# Changing a minibinder against a Hyphomicrobium GIY-YIG protein

The target is a GIY-YIG domain-containing protein from Hyphomicrobium.

Target sequence: MGLQGFAPQKNVERIPAVYWPGVSGALHLHWAFSCRELPPFAAGHFNYVFVRSMPDGERTPLFIGETANFIERMQDHEQWRNAICLGMNEVHVNLSADSYWGRRLIESDLLQTHRPPLNRG

Starting binder: EELTDEQFEKLFKIFEKHRKKLKKALKKAKDPEEEKKLREEFRKKVLELAKDHPKVKEFLEEFLAQ

A model of the two together, with the target as the first chain:
Amino acid sequence: MGLQGFAPQKNVERIPAVYWPGVSGALHLHWAFSCRELPPFAAGHFNYVFVRSMPDGERTPLFIGETANFIERMQDHEQWRNAICLGMNEVHVNLSADSYWGRRLIESDLLQTHRPPLNRG
Amino acid sequence: EELTDEQFEKLFKIFEKHRKKLKKALKKAKDPEEEKKLREEFRKKVLELAKDHPKVKEFLEEFLAQ
Repeated sequence: MGLQGFAPQKNVERIPAVYWPGVSGALHLHWAFSCRELPPFAAGHFNYVFVRSMPDGERTPLFIGETANFIERMQDHEQWRNAICLGMNEVHVNLSADSYWGRRLIESDLLQTHRPPLNRG
Repeated sequence: EELTDEQFEKLFKIFEKHRKKLKKALKKAKDPEEEKKLREEFRKKVLELAKDHPKVKEFLEEFLAQ
């Protein structure tokens, strides 16, 4: 209760940085967002991971993808409900590539390492 | 200079072949030094494959330097 007269600790709530390793050895920097409070992004060109994040810090990748329009993609993603059913609570986004081929290269590097349950192949 | 989807898909298939070979080799690696050597060989190979595509090569150099 004592929230009256106290500032929330919003200043210590930072967007977490999470590195996902690829088979090449590269560490791919992602930013973790709540799947319920995705920020609006002007650019929209992302690599992304649907993640089940546990309180103990364990993070399980459930789906790995790429998109040229993140906002549009998330509005109608065919695996969203399946990810929710598997416990998804975060979406991790990677802004490193602004081209289709760059995003495909990152996506493939990650898929060869992690093999998420909602990706096929 | 942008690649067409067709040009990229051809190059991507070749990259995937080498990436699959790297994955198999890494499963057999005995120690971290062998893993490092295998990844260095992979890096050299993919950069050579991208030599005629400067933007792809530049991207790979940044990505693989991590």

Every structure and outcome here is computed, and none comes from a binding measurement.

## 1. L60F

Leu60, in the binder's third helix, rests against target Leu105. Changing it to phenylalanine is predicted to impair binding. The ring still meets Leu105, but binder Glu9 loses its salt bridge to target Arg104 and binder Phe8 loses contacts. The extra bulk may shift the neighboring helix.

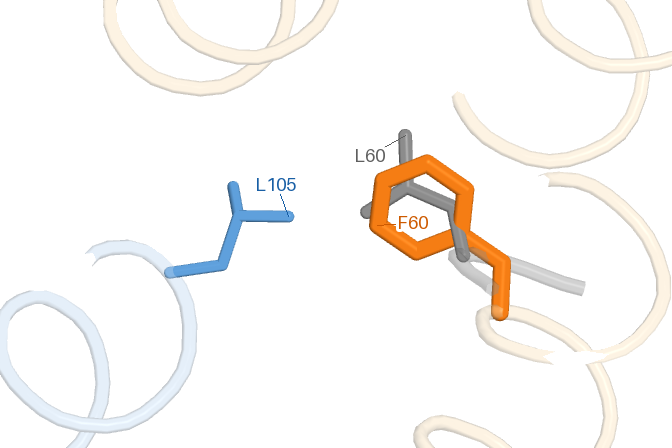
L60F beside Leu105, with the old side chain in gray, the new one in orange and target residues in blue. The close-ups each come from a single predicted structure, whose polar contacts are dashed; the discussion ignores those that don't recur across predictions.

## 2. F8G and F63I

Binder Phe8 lies against target Tyr100, Trp101 and Arg104, and Phe63 against Ala26 and His28. With both replaced, computed binding goes up, and this mutant becomes the baseline.

Gly8 only grazes Trp101, while Ile63 meets target Ile106. Binder Arg19 and Lys23 gain side-chain hydrogen bonds to target Gln112. Shedding the rings may let the helices settle more comfortably, though neither change can be credited alone.

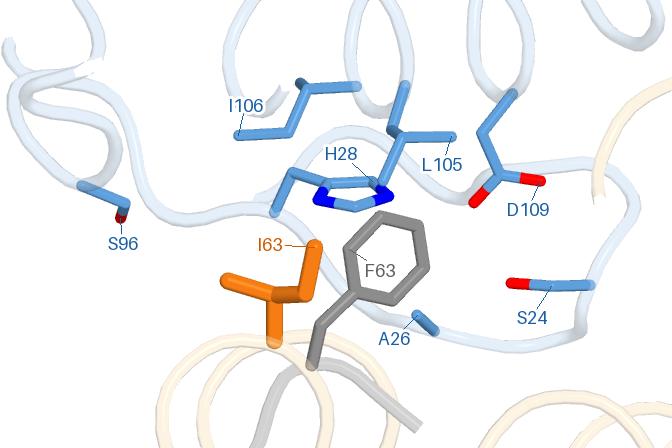
F63I with nearby target residues, including Ala26, His28 and Ile106.

## 3. F12L

Phe12, in the binder's first helix, spans target Trp101, Arg104, Leu105 and Ser108. Leucine here is predicted to be deleterious. It no longer reaches Ser108, and probably covers this stretch of target helix less fully than a broad ring does.

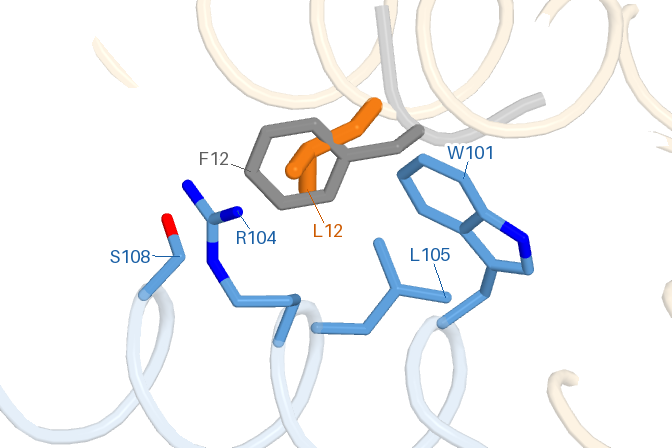
F12L facing target Trp101, Arg104, Leu105 and Ser108.

## 4. R19H and R39E

Binder Arg19 touches target Val23 and hydrogen-bonds to Ser108 and Gln112. Arg39, in the second helix, bonds to the Val23 backbone and touches Ser24. Computed binding goes down for the double mutant.

His19 bonds to Ser108 and Asp109 but not Gln112, and binder Glu16 and Lys23 lose their hydrogen bonds. Glu39 lies along Ser24 and Gly25 but cannot donate to a backbone carbonyl. The new contacts seemingly fail to compensate.

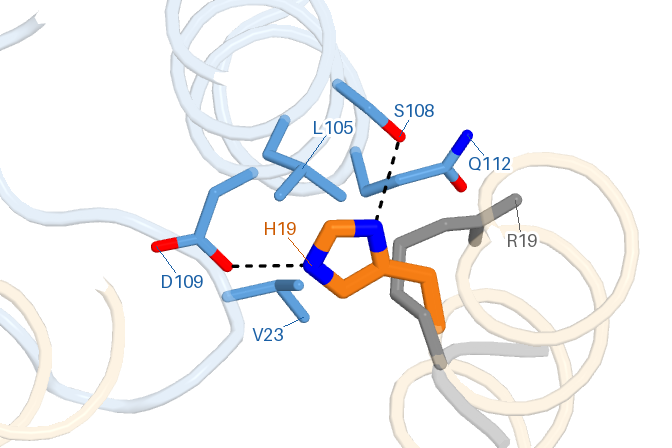
R19H near target Val23, Ser108, Asp109 and Gln112.

## 5. F59Y and L64V

Binder Phe59 sits against target Ala97, Gly102 and Ile106, while Leu64 skims Ser24 and Ala26. The pair of changes is predicted to impair binding severely.

Tyr59 hydrogen-bonds to target Ser99 and leaves Ala97 and Ile106, while Val64 remains marginal. The hydroxyl may draw the ring out of a nonpolar seat, although the valine could contribute too.

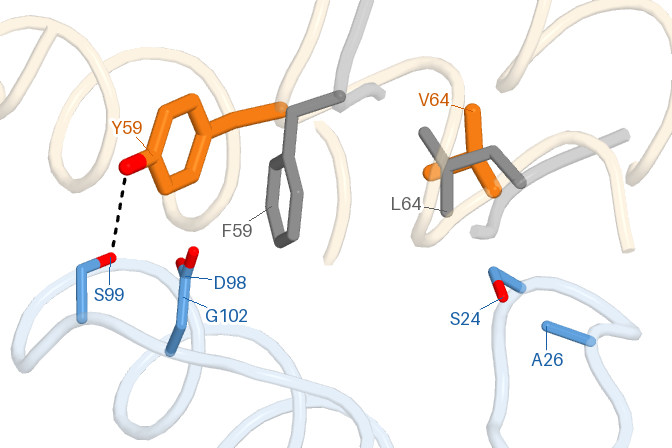
F59Y and L64V near target Ser24, Ala26, Ser99 and Gly102, with the old binder laid onto the new pose.

## 6. L22D

Binder Leu22 only brushes target Val23 and Ser24. With aspartate there, computed binding falls sharply, and the binder cannot be reliably placed. So light a contact hardly explains this. Aspartate is a poor helix former and costly to bury, so it may disturb the binder's own fold.

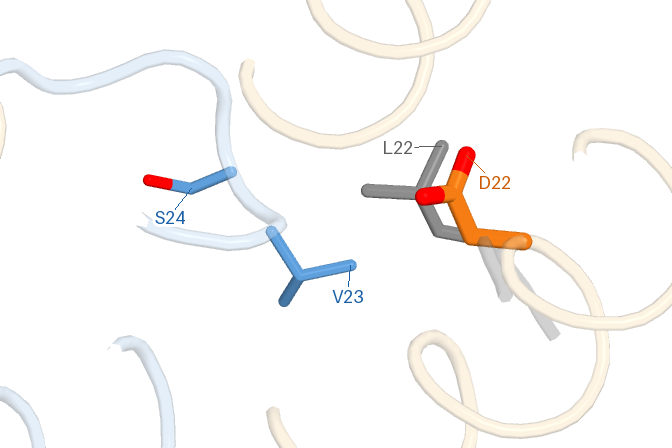
L22D beside target Val23 and Ser24.

## 7. D5V, E9H and R39L

Binder Asp5 grazes target Trp101, Glu9 leans on it, and Arg39 bonds to the Val23 backbone. This combination is predicted to be strongly deleterious. Its position on the target is too uncertain to assign contacts. Leucine cannot make the backbone bond, which is one possible cause among the three changes.

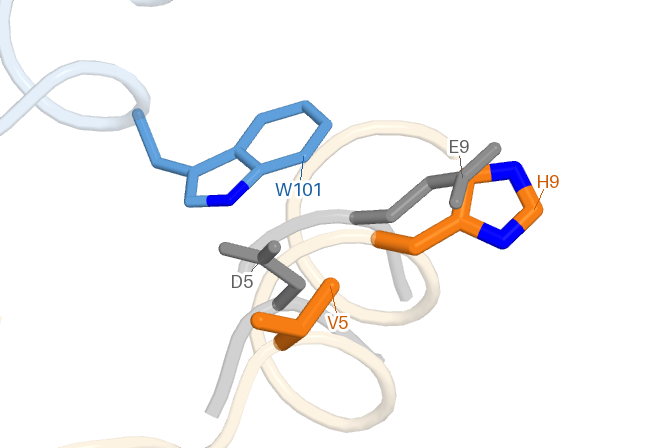
E9H and D5V near target Trp101, with the mutant laid onto the earlier design's pose.

## 8. G8T and F59I

Binder Gly8 is just within reach of target Trp101, and Phe59 contacts Ala97, Gly102 and Ile106. Computed binding drops steeply, and no dependable pose emerges. Both new residues branch close to the backbone, which helices tend to disfavor, and isoleucine may not fill the ring's space.

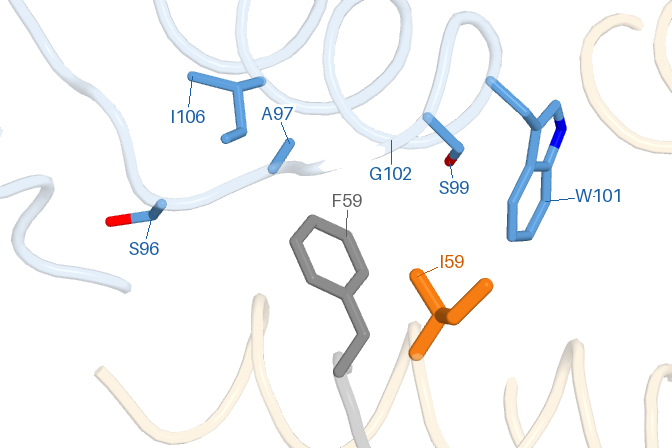
F59I among target residues including Ala97, Gly102 and Ile106.

## 9. R39Q

Binder Arg39 bonds to the backbone of target Val23 and rests on Ser24. Glutamine is predicted to improve binding and is carried into the baseline.

Gln39 keeps both interactions and adds contact with Gly25. A shorter, neutral side chain that still donates a hydrogen bond may fit this turn more snugly. The glutamate and leucine tried earlier lack such a donor.

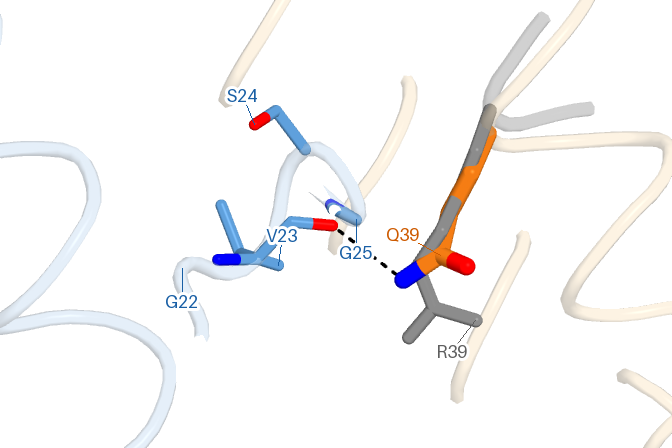
R39Q alongside target Gly22, Val23, Ser24 and Gly25.

## 10. F12L

In the new baseline, binder Phe12 covers target Trp101, Arg104 and Leu105. The leucine change is predicted to be highly deleterious. Leu12 loses Trp101, which binder Leu3 now touches, apparently without making up for the missing ring.

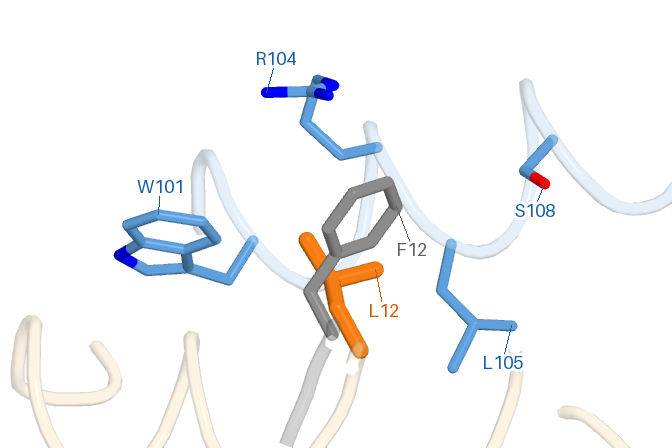
F12L opposite target Trp101, Arg104, Leu105 and Ser108.

## 11. E9D, F12Y and I63K

Binder Glu9 touches target Trp101, Phe12 covers Trp101, Arg104 and Leu105, and Ile63 meets Ile106. Together, the changes send computed binding far down.

Asp9 forms a salt bridge with Arg104, Tyr12 trades Trp101 for Ser108, and Lys63 leaves Ile106 to hydrogen-bond with Ser96. These polar gains probably do not repay the lost nonpolar contact, since polar groups must shed water to interact.

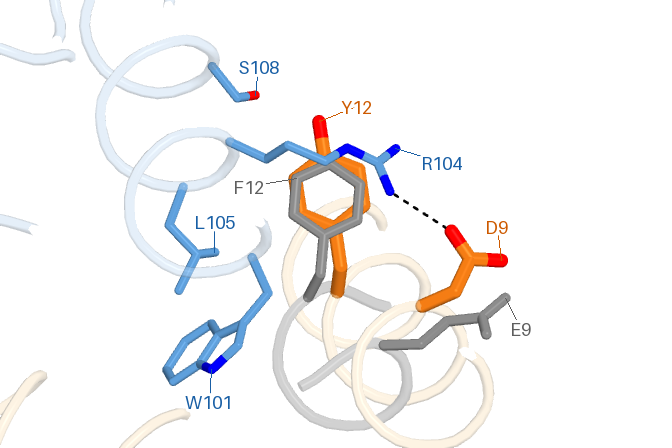
F12Y and E9D near target Trp101, Arg104, Leu105 and Ser108.

## 12. E16R, R19K and F42M

Binder Glu16 hydrogen-bonds to target Ser108, Arg19 bonds to Ser108 and Gln112, and Phe42 rests on Ser24. The triple mutant is predicted to impair binding greatly and has no trustworthy placement. Reversing the charge at 16 and shortening the side chain at 19 could unravel the hydrogen bonds, but losing the ring at 42 may matter too.

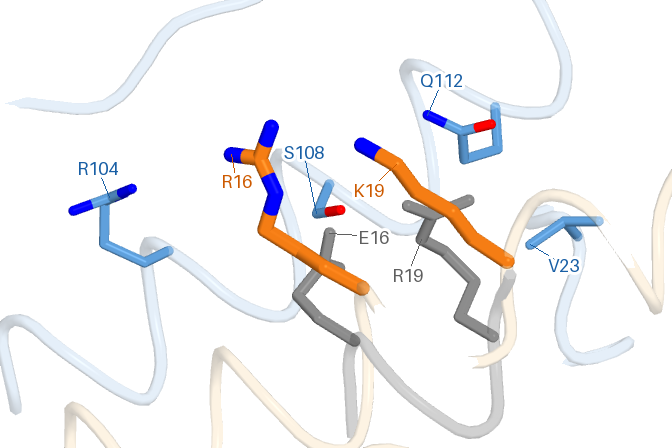
R19K and E16R near target Val23, Arg104, Ser108 and Gln112.

## 13. L3F, D5Y and L64F

Binder Leu3 has no lasting target contact, Asp5 makes a backbone hydrogen bond to target Trp101, and Leu64 skims Ser24 and Ala26. Introducing the three rings is predicted to be beneficial, making this the baseline.

Phe3 grazes Ser99 and Gly102, Tyr5 lies against Trp101, and Phe64 settles on Ala26, while binder Ile63 leaves Ile106. Binder Glu2 gains hydrogen bonds to Ser99 and the Asp98 backbone. The gain may come from securing both ends of the binder.

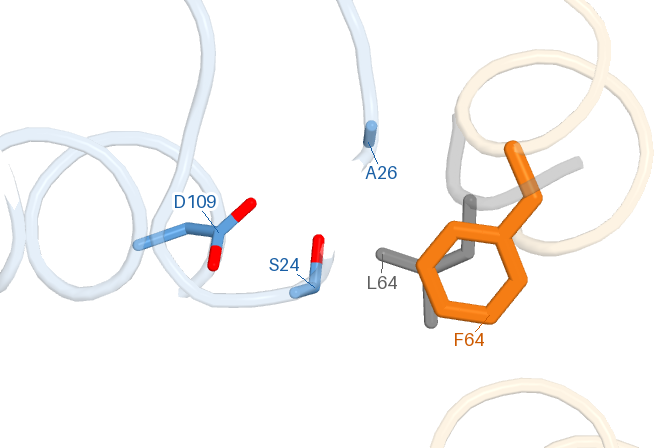
L64F near target Ser24, Ala26 and Asp109.

## 14. Y5E, F12L and K23G

Binder Tyr5 touches target Trp101, Phe12 covers Trp101, Arg104 and Leu105, and Lys23 hydrogen-bonds to Gln112. Computed binding goes down by a wide margin.

Glu5 only brushes Trp101, Gly23 loses contact, and binder Glu2's hydrogen bonds disappear. Leu12 keeps the ring's partners, but its earlier results make it a suspect. Glycine may also loosen the first helix.

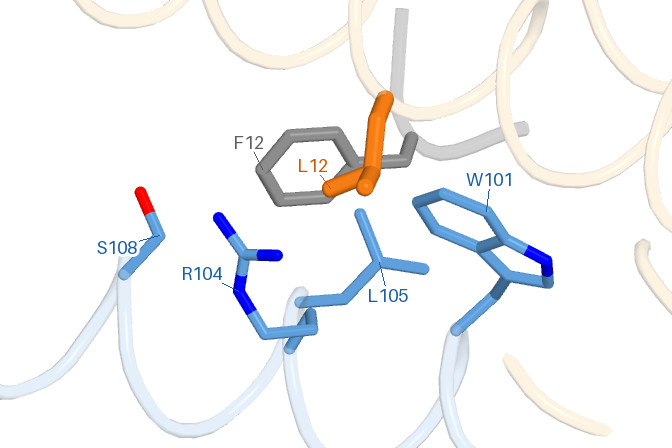
F12L with target Trp101, Arg104, Leu105 and Ser108.

## 15. E1S and F59I

Binder Glu1 lightly touches target Asp98, and Phe59 sits against Ala97, Gly102 and Ile106. These changes are predicted to be very deleterious.

Ser1 makes no stable contact, and Ile59 merely skims Ser99 and Gly102. Binder Ile63 gains Leu105 and Ile106, but Glu2's hydrogen bonds and Phe64's contact with Ala26 vanish. Losing the ring at 59 is the likelier cause, though it has never been changed alone.

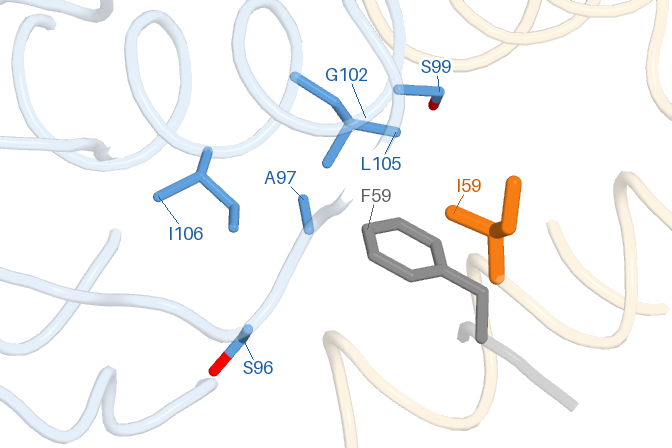
F59I near target Ala97, Ser99, Gly102 and Ile106.

## 16. F3V and K20D

Binder Phe3 grazes target Ser99 and Gly102, while Lys20 has no regular partner on the target. Computed binding decreases.

Val3 touches Trp101, and Asp20 stays clear of the target. Binder Glu9 regains its salt bridge with Arg104, but Glu2 loses its hydrogen bonds, suggesting that the binder's N-terminus has slipped.

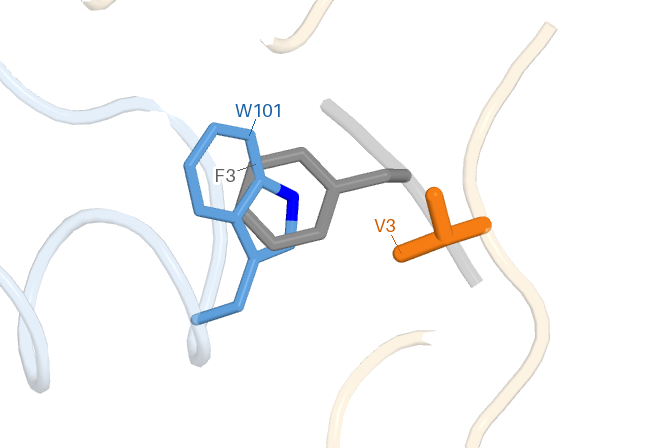
F3V near target Trp101, with the old binder laid onto the new pose.

## 17. Y5E and K20D

Binder Tyr5 lies against target Trp101, and Lys20 is away from the interface. This pair is predicted to be about neutral, so the baseline stays.

Glu5 keeps only a faint contact, and Asp20 makes none. Binder Glu16 and Arg19 give up hydrogen bonds, but those of Glu2 survive. Unless the changes offset each other, neither Tyr5 nor Lys20 seems essential.

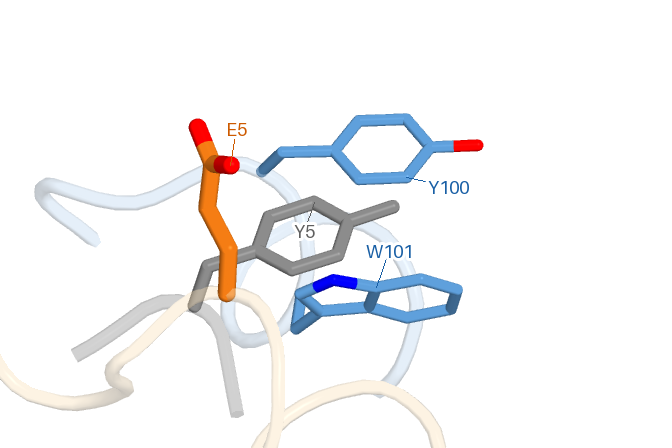
Y5E beside target Tyr100 and Trp101.

## 18. Y5M and L60I

Binder Tyr5 contacts target Trp101, and Leu60 just reaches Leu105. The mutant is predicted to impair binding.

Met5 keeps Trp101 and adds a backbone hydrogen bond to it, while Ile60 remains marginal. Binder Leu11 loses Leu105, and Phe15 loses Asp109. Since position 5 tolerated glutamate, a change of shape at 60 that disturbs helix packing is the more plausible cause.

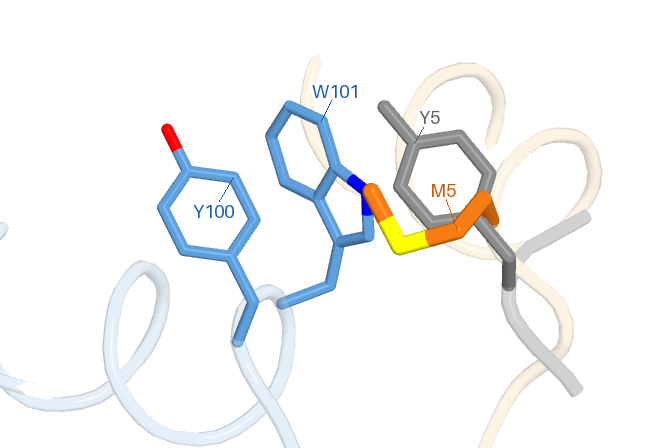
Y5M beside target Tyr100 and Trp101.

## 19. F3V

Binder Phe3, which skims target Ser99 and Gly102, now changes alone. Computed binding goes down. Val3 finds no steady partner, and binder Glu2 again loses its hydrogen bonds to Asp98 and Ser99. The ring probably helps hold the N-terminus in place, despite touching little of the target itself.

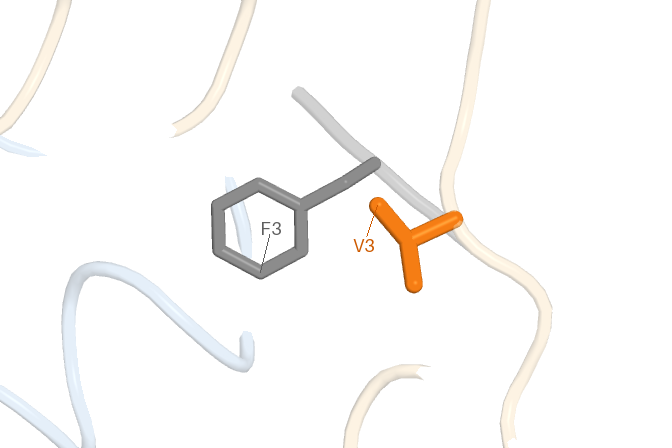
F3V, with the old binder laid onto the new pose and no target residue close enough to be drawn.

## The best design and what the target favors

Mutant 13 is the best overall, carrying L3F, D5Y, F8G, R39Q, F63I and L64F. Its computed binding is far above that of the start, and its interface is predicted with confidence.

Final binder: EEFTYEQGEKLFKIFEKHRKKLKKALKKAKDPEEEKKLQEEFRKKVLELAKDHPKVKEFLEEIFAQ

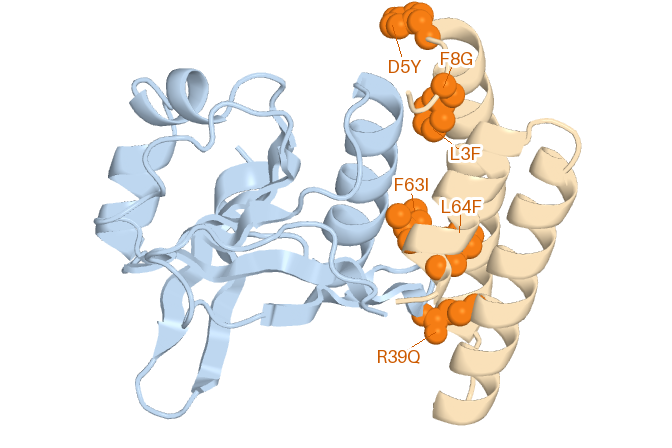
The whole final complex, with the target in pale blue, the binder in pale orange and side chains that differ from the start as orange spheres.

The predictions favor nonpolar cover for the target helix from Trp101 to Ile106. Binder Phe12 and Phe59 provide it, supported by Leu11 and Phe15. The case for phenylalanine is firmest at 12, where leucine was tested alone. Position 60 appears to prefer leucine.

Around this patch, they favor well-placed hydrogen bonds: binder Glu16 to target Ser108, Arg19 and Lys23 to Gln112, and a neutral donor, Gln39, to the Val23 backbone. At the binder's ends, Phe3 seems to position Glu2 against target Asp98 and Ser99, and Phe64 covers Ala26. Positions 5 and 20 look more permissive, and the starting rings at 8 and 63 are dispensable.

The predictions argue against smaller or more polar residues at 12 and 59, aspartate at 22, valine at 3, and trading nonpolar contact for a new salt bridge or hydrogen bond. Residues that hardly touch the target deserve care too, since they may hold in place the ones that do.